# Side chain by side chain: a minibinder for a DUF4399 protein

The target is a bacterial DUF4399 domain-containing protein.

Target sequence: MKLLILIMIALSVTAQANASSCEKAELFFEYPNNGFVSEGSKFKVIFGSKNISINPAGVIVDDDIEECMVSGHHHLIINDEYDVNNSKDMPIPYGKNILHFGGGQTEAELSLPPGKYSLQLALGDYEHKPVKPIGSTNNYKPITSDKIYIEVSEGA

Starting binder sequence: PLSYLEIENIFESAARKLPKDEFVKFAELVKKYIKENRDSYSEDAREQFPYMIANVFELKMAEN

Folding the sequences together gives this model.
Amino acid sequence: MKLLILIMIALSVTAQANASSCEKAELFFEYPNNGFVSEGSKFKVIFGSKNISINPAGVIVDDDIEECMVSGHHHLIINDEYDVNNSKDMPIPYGKNILHFGGGQTEAELSLPPGKYSLQLALGDYEHKPVKPIGSTNNYKPITSDKIYIEVSEGA
Amino acid sequence: PLSYLEIENIFESAARKLPKDEFVKFAELVKKYIKENRDSYSEDAREQFPYMIANVFELKMAEN
Repeated sequence: MKLLILIMIALSVTAQANASSCEKAELFFEYPNNGFVSEGSKFKVIFGSKNISINPAGVIVDDDIEECMVSGHHHLIINDEYDVNNSKDMPIPYGKNILHFGGGQTEAELSLPPGKYSLQLALGDYEHKPVKPIGSTNNYKPITSDKIYIEVSEGA
Repeated sequence: PLSYLEIENIFESAARKLPKDEFVKFAELVKKYIKENRDSYSEDAREQFPYMIANVFELKMAEN
């Protein structure tokens, strides 16, 4: 009886807090690590995520509040070319330094001139708009990775 | 004419569904369509189309 009462109270509290208590969706680079130096103009990037269902652009997948899952696909922002925080209601544009992985890709080979770069991931929905975190308010922050800083070298 | 978003969705869908050889042919048709309807598009859409096409095309061609 005490256990059943606790379950009923927990279910009631959990139902009210499920969306707002969801673990946050996360994006990160599996590869490369911050401080990476390439051996030439081409190098691999591998995208990681948590609490995200990676789906192609144009495929509508609703949030799964019970599993705390949002849906979207990776975007790569190079050298702060685009600030998703300033345009949360707009599709992430295409650009030289704004790459879309609209097929649901989780890895790619980049080709960049020698130099230093910042890389950051952002999550876009089926229309390429920044994905809204589960349980967020209108002043939410879009789902992005930390920036990593890399150097592209001439190589041997 | 088809909107920027409609073309983007069709192009991305075609990249997923078609083999490389057929996608190359389809990409030429899409570029022709955009060019023929240029005056129907905003300046922002006109700027986005080349980057969108290159982005999707290069990812398609990089598939194993």

Every structure and outcome here is a computed prediction, not a laboratory measurement.

## Helices 1 and 3 around the target's Tyr94

What does E12F do? In helix 1 of the binder, Glu12 hydrogen-bonds to the target's Tyr94 and His128.

Result: The design ties with the starting binder in silico, and the substitution is not kept. Phe12 rests against target Tyr94, Gly102 and His128, while other contacts shift, including the loss of binder Arg16's hydrogen bond to the target backbone. New packing may roughly repay the lost polar contacts.

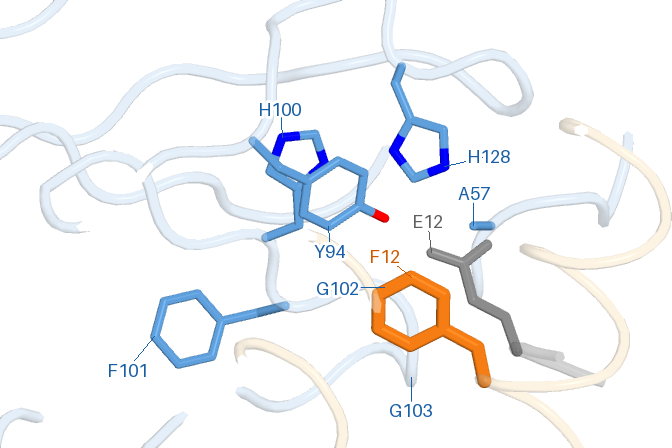
E12F near target Tyr94, Gly102 and His128, with the old side chain gray, the new one orange and target residues blue. These views use one predicted model apiece and draw its polar contacts as dashes; the text counts only contacts that most of the models share.

How does N55M fare? Asn55, in binder helix 3, lies against target Tyr94 and His100 and hydrogen-bonds to the backbone of His100.

Result: It underperforms the start by a wide computed margin, and the binder has no reliable position on the target. Methionine lacks asparagine's amide, so losing the backbone hydrogen bond is a plausible cause.

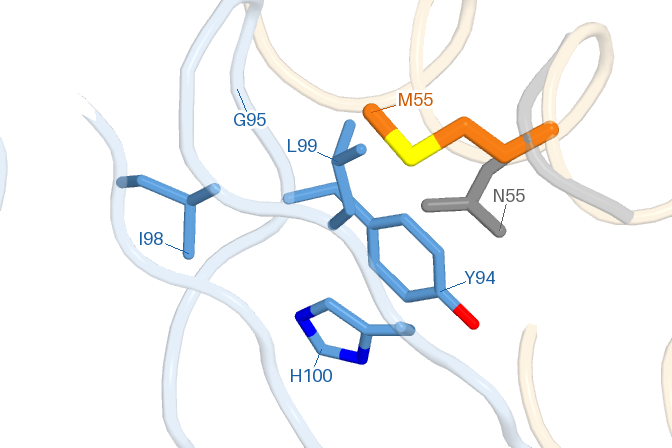
N55M beside target Tyr94, Leu99 and His100.

Does moving a side chain's branch point, as in L59I, matter? Leu59 of binder helix 3 touches target Phe101.

Result: The prediction is essentially unchanged, so leucine stays. Ile59 still meets target Phe101 and also reaches Gln105, while binder Gln48 adds packing against target Tyr94. Either hydrophobic shape seems to serve here.

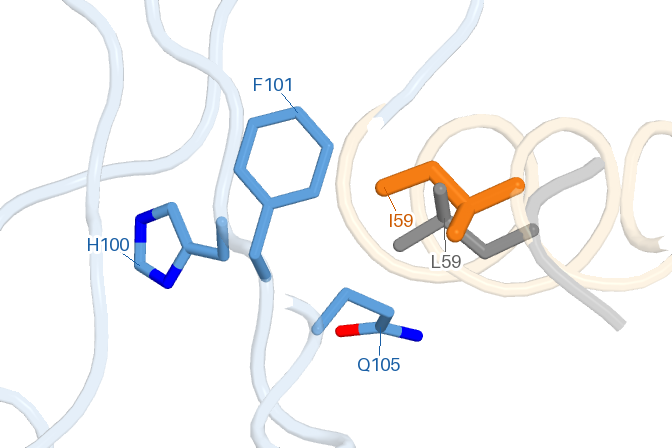
L59I with target His100, Phe101 and Gln105.

What happens with R16F? Arg16 extends from binder helix 1 to lie against target Pro56 and hydrogen-bond to the backbone of Ala57.

Result: In silico, this design underperforms the start. Phe16 loses those contacts and only grazes target Gly103. Arginine's reach and hydrogen-bond donors probably suit this target loop in a way that a rigid, nonpolar ring cannot.

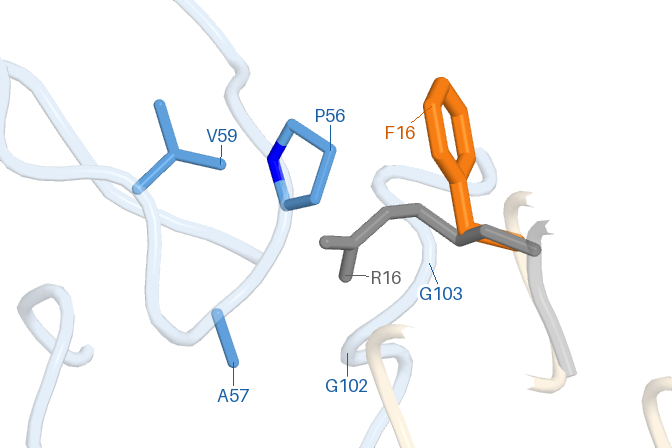
R16F near target Pro56, Ala57 and Gly103.

How does the interface respond to M52Y? The binder's Met52, in helix 3, sits against target Tyr94.

Result: The design heavily underperforms the start in silico, and its placement is too uncertain to read contacts from. Flexible methionine may mold itself to the target's ring where a bulky tyrosine cannot fit.

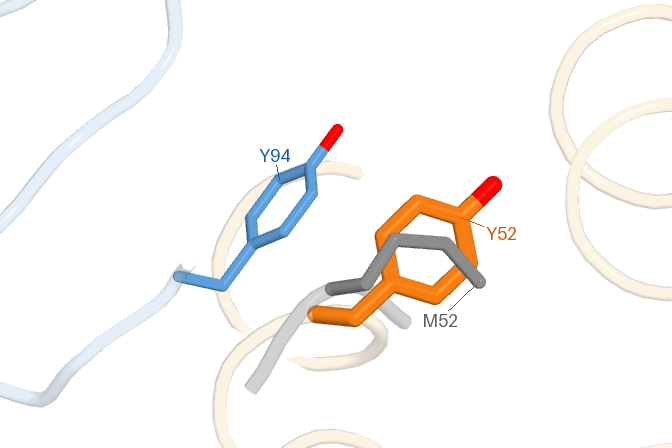
M52Y next to target Tyr94.

What about Y51I, one position earlier? Binder Tyr51 lies along the target loop formed by Tyr94, Gly95 and Lys96.

Result: The starting binder far outperforms this design in silico, and no dependable complex emerges. A flat ring can lie close to the backbone around a glycine, which the beta-branched isoleucine probably does poorly.

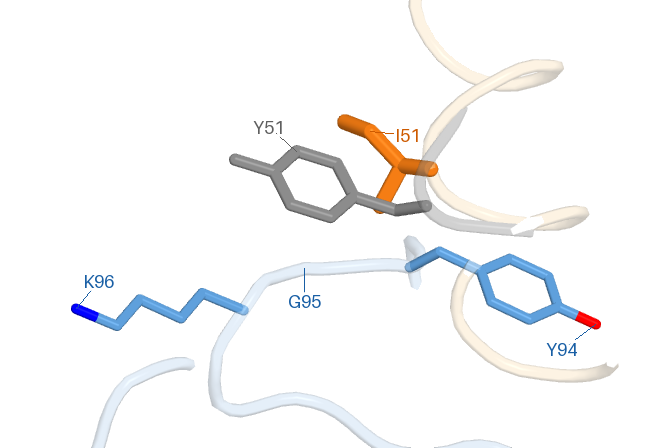
Y51I alongside target Tyr94, Gly95 and Lys96.

And Y51H? It replaces the same binder tyrosine, which covers target Tyr94, Gly95 and Lys96, with a smaller ring.

Result: This design is level with the start in silico and is not carried forward. His51 keeps target Tyr94 and Gly95 but lets go of Lys96. Binder Arg16 loses its bond to target Ala57 and touches Gly103. Set beside isoleucine, histidine suggests that a flat aromatic face matters more here than tyrosine's hydroxyl.

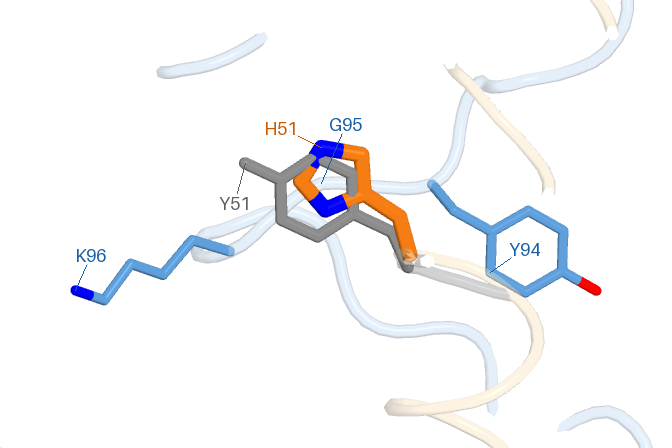
Y51H alongside target Tyr94, Gly95 and Lys96.

## Helix 3 and the target strand at His100

What does the shorter polar side chain of N55T do? Binder Asn55 touches target Tyr94 and His100 and bonds to the latter's backbone.

Result: It underperforms the starting binder in silico. Thr55 still touches target Tyr94 but loses His100 entirely. In helix 1, binder Glu8 loses its hydrogen bond to target Tyr94, while binder Glu12 gains packing against target His128. Threonine's hydroxyl probably cannot reach the strand's backbone.

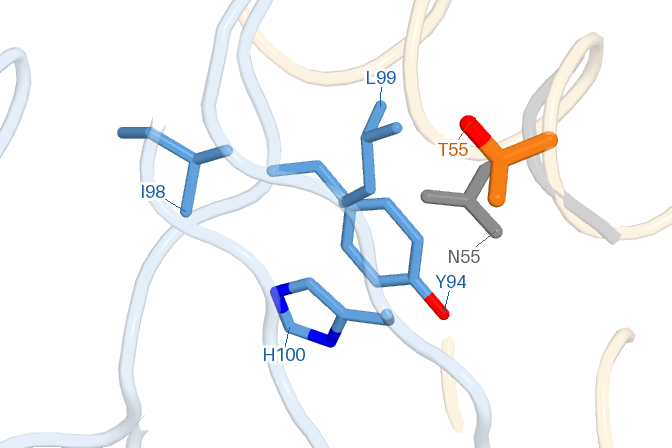
N55T with target Tyr94, Ile98, Leu99 and His100.

How does N55L compare? Leucine is close in shape to binder Asn55, but has no amide like the one that bonds to target His100.

Result: The design falls far below the start in silico, with no trustworthy binding arrangement. Together with methionine and threonine, it suggests that this position needs a polar group at the proper distance, and that shape alone is insufficient.

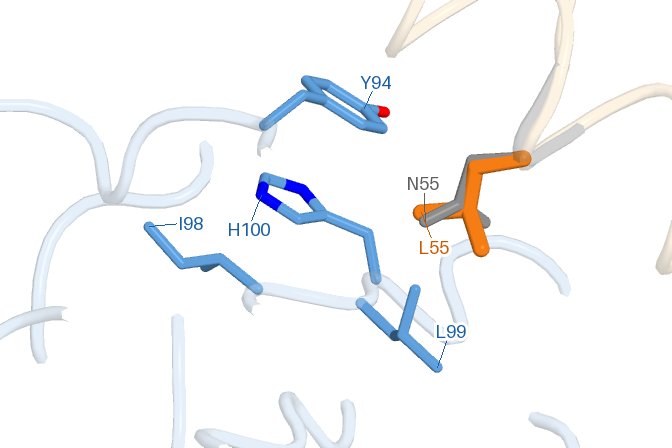
N55L laid onto the earlier design's pose, near target Tyr94 and His100.

What comes of pairing arginines in M52R/N55R? Binder Met52 and Asn55 both touch target Tyr94, and Asn55 also holds target His100.

Result: The pair greatly underperforms the start in silico, and the binder's position is unresolved. Long, charged side chains may be hard to accommodate in this snug patch, though neither substitution can be blamed alone.

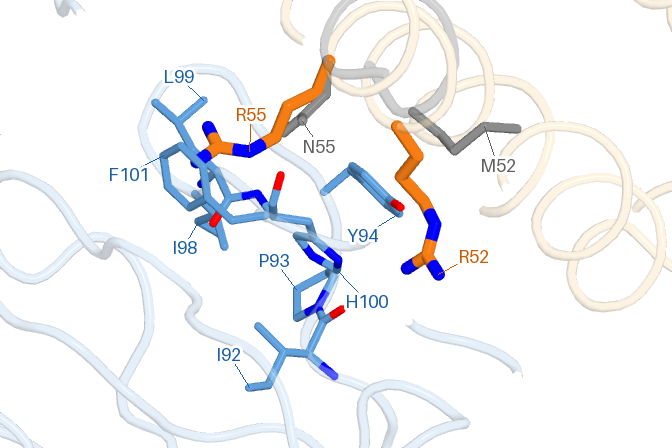
M52R/N55R laid onto the earlier design's pose, near target Pro93, Tyr94 and His100.

## Between the target's Tyr94 and His128

What is the effect of E8V? Glu8, in binder helix 1, both packs against and hydrogen-bonds to target Tyr94 and His128.

Result: This design far outperforms the start in silico and becomes the best design so far. Val8 retains only the packing against target Tyr94, so the contacts alone do not explain the gain. Perhaps partly burying a charge close to binder Glu12 costs more than Glu8's hydrogen bonds return.

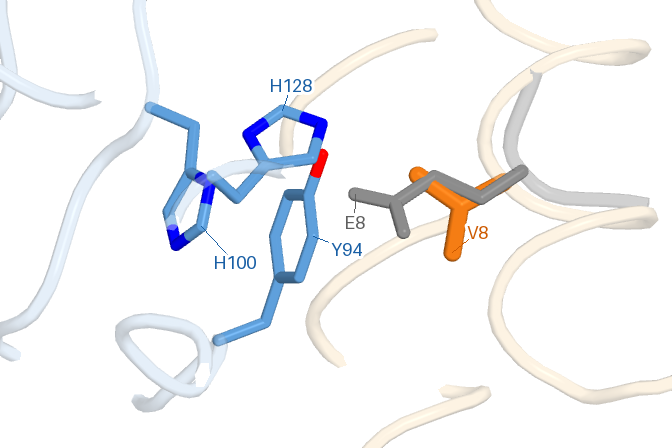
E8V near target Tyr94, His100 and His128.

With Val8 in place, how does M52R/N55S fare? It replaces the binder methionine that meets target Tyr94 and the asparagine that bonds to target His100.

Result: It underperforms the best design so far by a large computed margin, and no credible placement is found. Serine may be too short for the backbone bond, and arginine may fit poorly at position 52, but their effects cannot be separated.

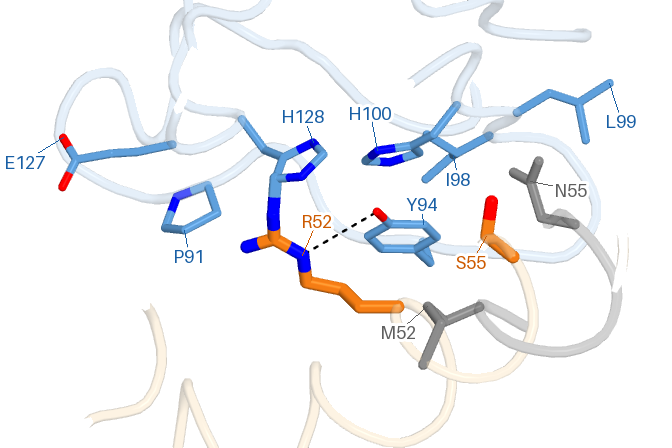
M52R/N55S with target Tyr94, His100 and His128.

What does L5R do? Leu5, near the beginning of binder helix 1, only brushes target Glu127.

Result: The design outperforms the E8V binder in silico, so Arg5 is carried forward with Val8. The arginine makes only glancing contact with target Pro91 and Glu127. Binder Glu12 now packs against target His128, and binder Val56 meets target Tyr94 as Val8 loses that contact. Attraction to the negatively charged Glu127 may help, as may a small shift in how the binder sits.

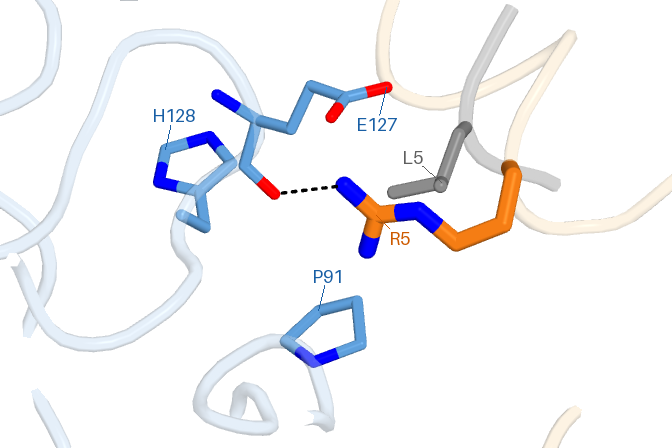
L5R near target Pro91, Glu127 and His128.

How does R5H compare? Binder Arg5 sits at the fringe of the interface, skimming target Pro91 and Glu127.

Result: The two designs are on a par in silico, and Arg5 stays. His5 settles against target Pro91, and binder Val8 regains target Tyr94. Histidine is mostly neutral, so packing may be able to stand in for a positive charge here.

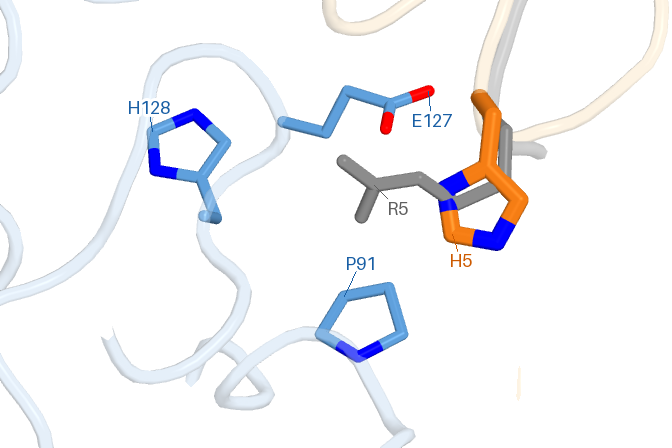
R5H near target Pro91, Glu127 and His128.

What follows from the larger side chain of V56F? In the best design so far, Val56 of helix 3 rests against target Tyr94.

Result: In silico, the design underperforms sharply, and valine is retained. Phe56 still touches target Tyr94, but binder Glu12 loses its hydrogen bond to that residue. The added bulk may push the tyrosine and helix 1 out of alignment. Since E12F gives up the same bond at no evident cost, that loss is unlikely to be the whole explanation.

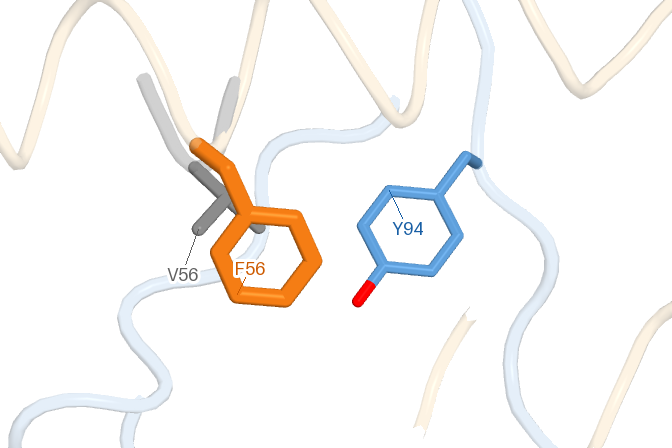
V56F next to target Tyr94.

## The middle of helix 1 and the target's Tyr94 loop

What does N9M/F11Y change? Neither Asn9 nor Phe11, both in binder helix 1, makes consistent contact with the target.

Result: The pair outperforms the best design so far in silico, and both substitutions are kept. Met9 and Tyr11 have no lasting target contact either, so direct contacts do not account for the gain. Methionine favors a helix more than asparagine does and might steady the fold, but either substitution could be responsible.

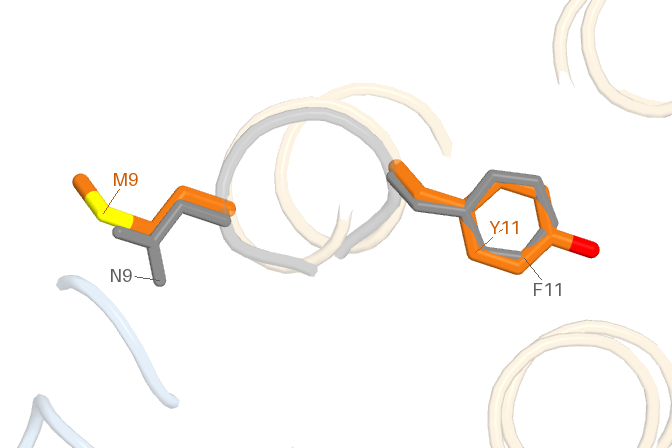
N9M/F11Y on the binder, with no target residue close enough to be drawn.

What happens when E12R/Y51V alters both contacting helices? Binder Glu12 hydrogen-bonds to target Tyr94 and His128 and packs against the latter, while binder Tyr51 covers target Tyr94, Gly95 and Lys96.

Result: The best design so far outperforms this one by a wide margin in silico, and the variant cannot be placed with confidence. Valine is beta-branched like the isoleucine in Y51I and may share its poor fit. Reversing the charge at position 12 could also contribute.

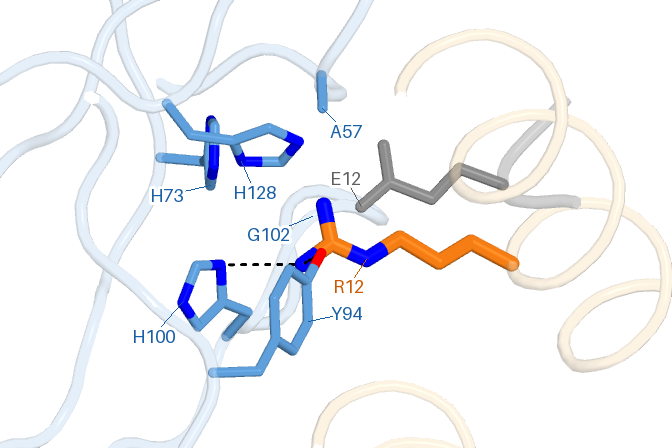
E12R near target Tyr94, His100 and His128.

## The whole interface

The best design overall carries L5R/E8V/N9M/F11Y. It far outperforms the starting binder in silico, and its interface is predicted with confidence.

Final binder sequence: PLSYREIVMIYESAARKLPKDEFVKFAELVKKYIKENRDSYSEDAREQFPYMIANVFELKMAEN

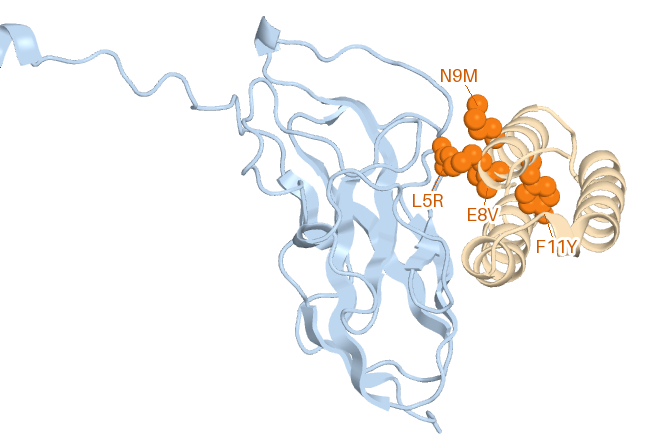
The whole final complex, with the target pale blue, the binder pale orange and the side chains of L5R/E8V/N9M/F11Y as orange spheres.

The predictions favor a binder that surrounds target Tyr94 and hydrogen-bonds to the nearby backbone. On binder helix 3, that means an asparagine at 55 to reach the backbone of target His100, a flat ring such as tyrosine or histidine at 51, a flexible methionine at 52 and a compact valine at 56. Position 59 accepts leucine or isoleucine against target Phe101. Binder Gln48 touches target Pro93 and bonds to the backbone of Tyr94, although no substitution tests its importance.

On binder helix 1, the predictions prefer valine to glutamate at 8 and favor arginine at 16, where it reaches target Pro56 and Ala57. Position 12 can meet target Tyr94 and His128 with either glutamate or phenylalanine. Arginine or histidine suits position 5, and in the final model Arg5 hydrogen-bonds to the backbone of target Glu127. Binder Met9 and Tyr11 are favored as a pair.

The substitutions to avoid, by these predictions, are those that remove the amide at binder position 55, trade the ring at 51 for a beta-branched side chain, or put a bulky aromatic at 16, 52 or 56. Arginine at 12 or 52 is also suspect, though each appears only alongside another substitution.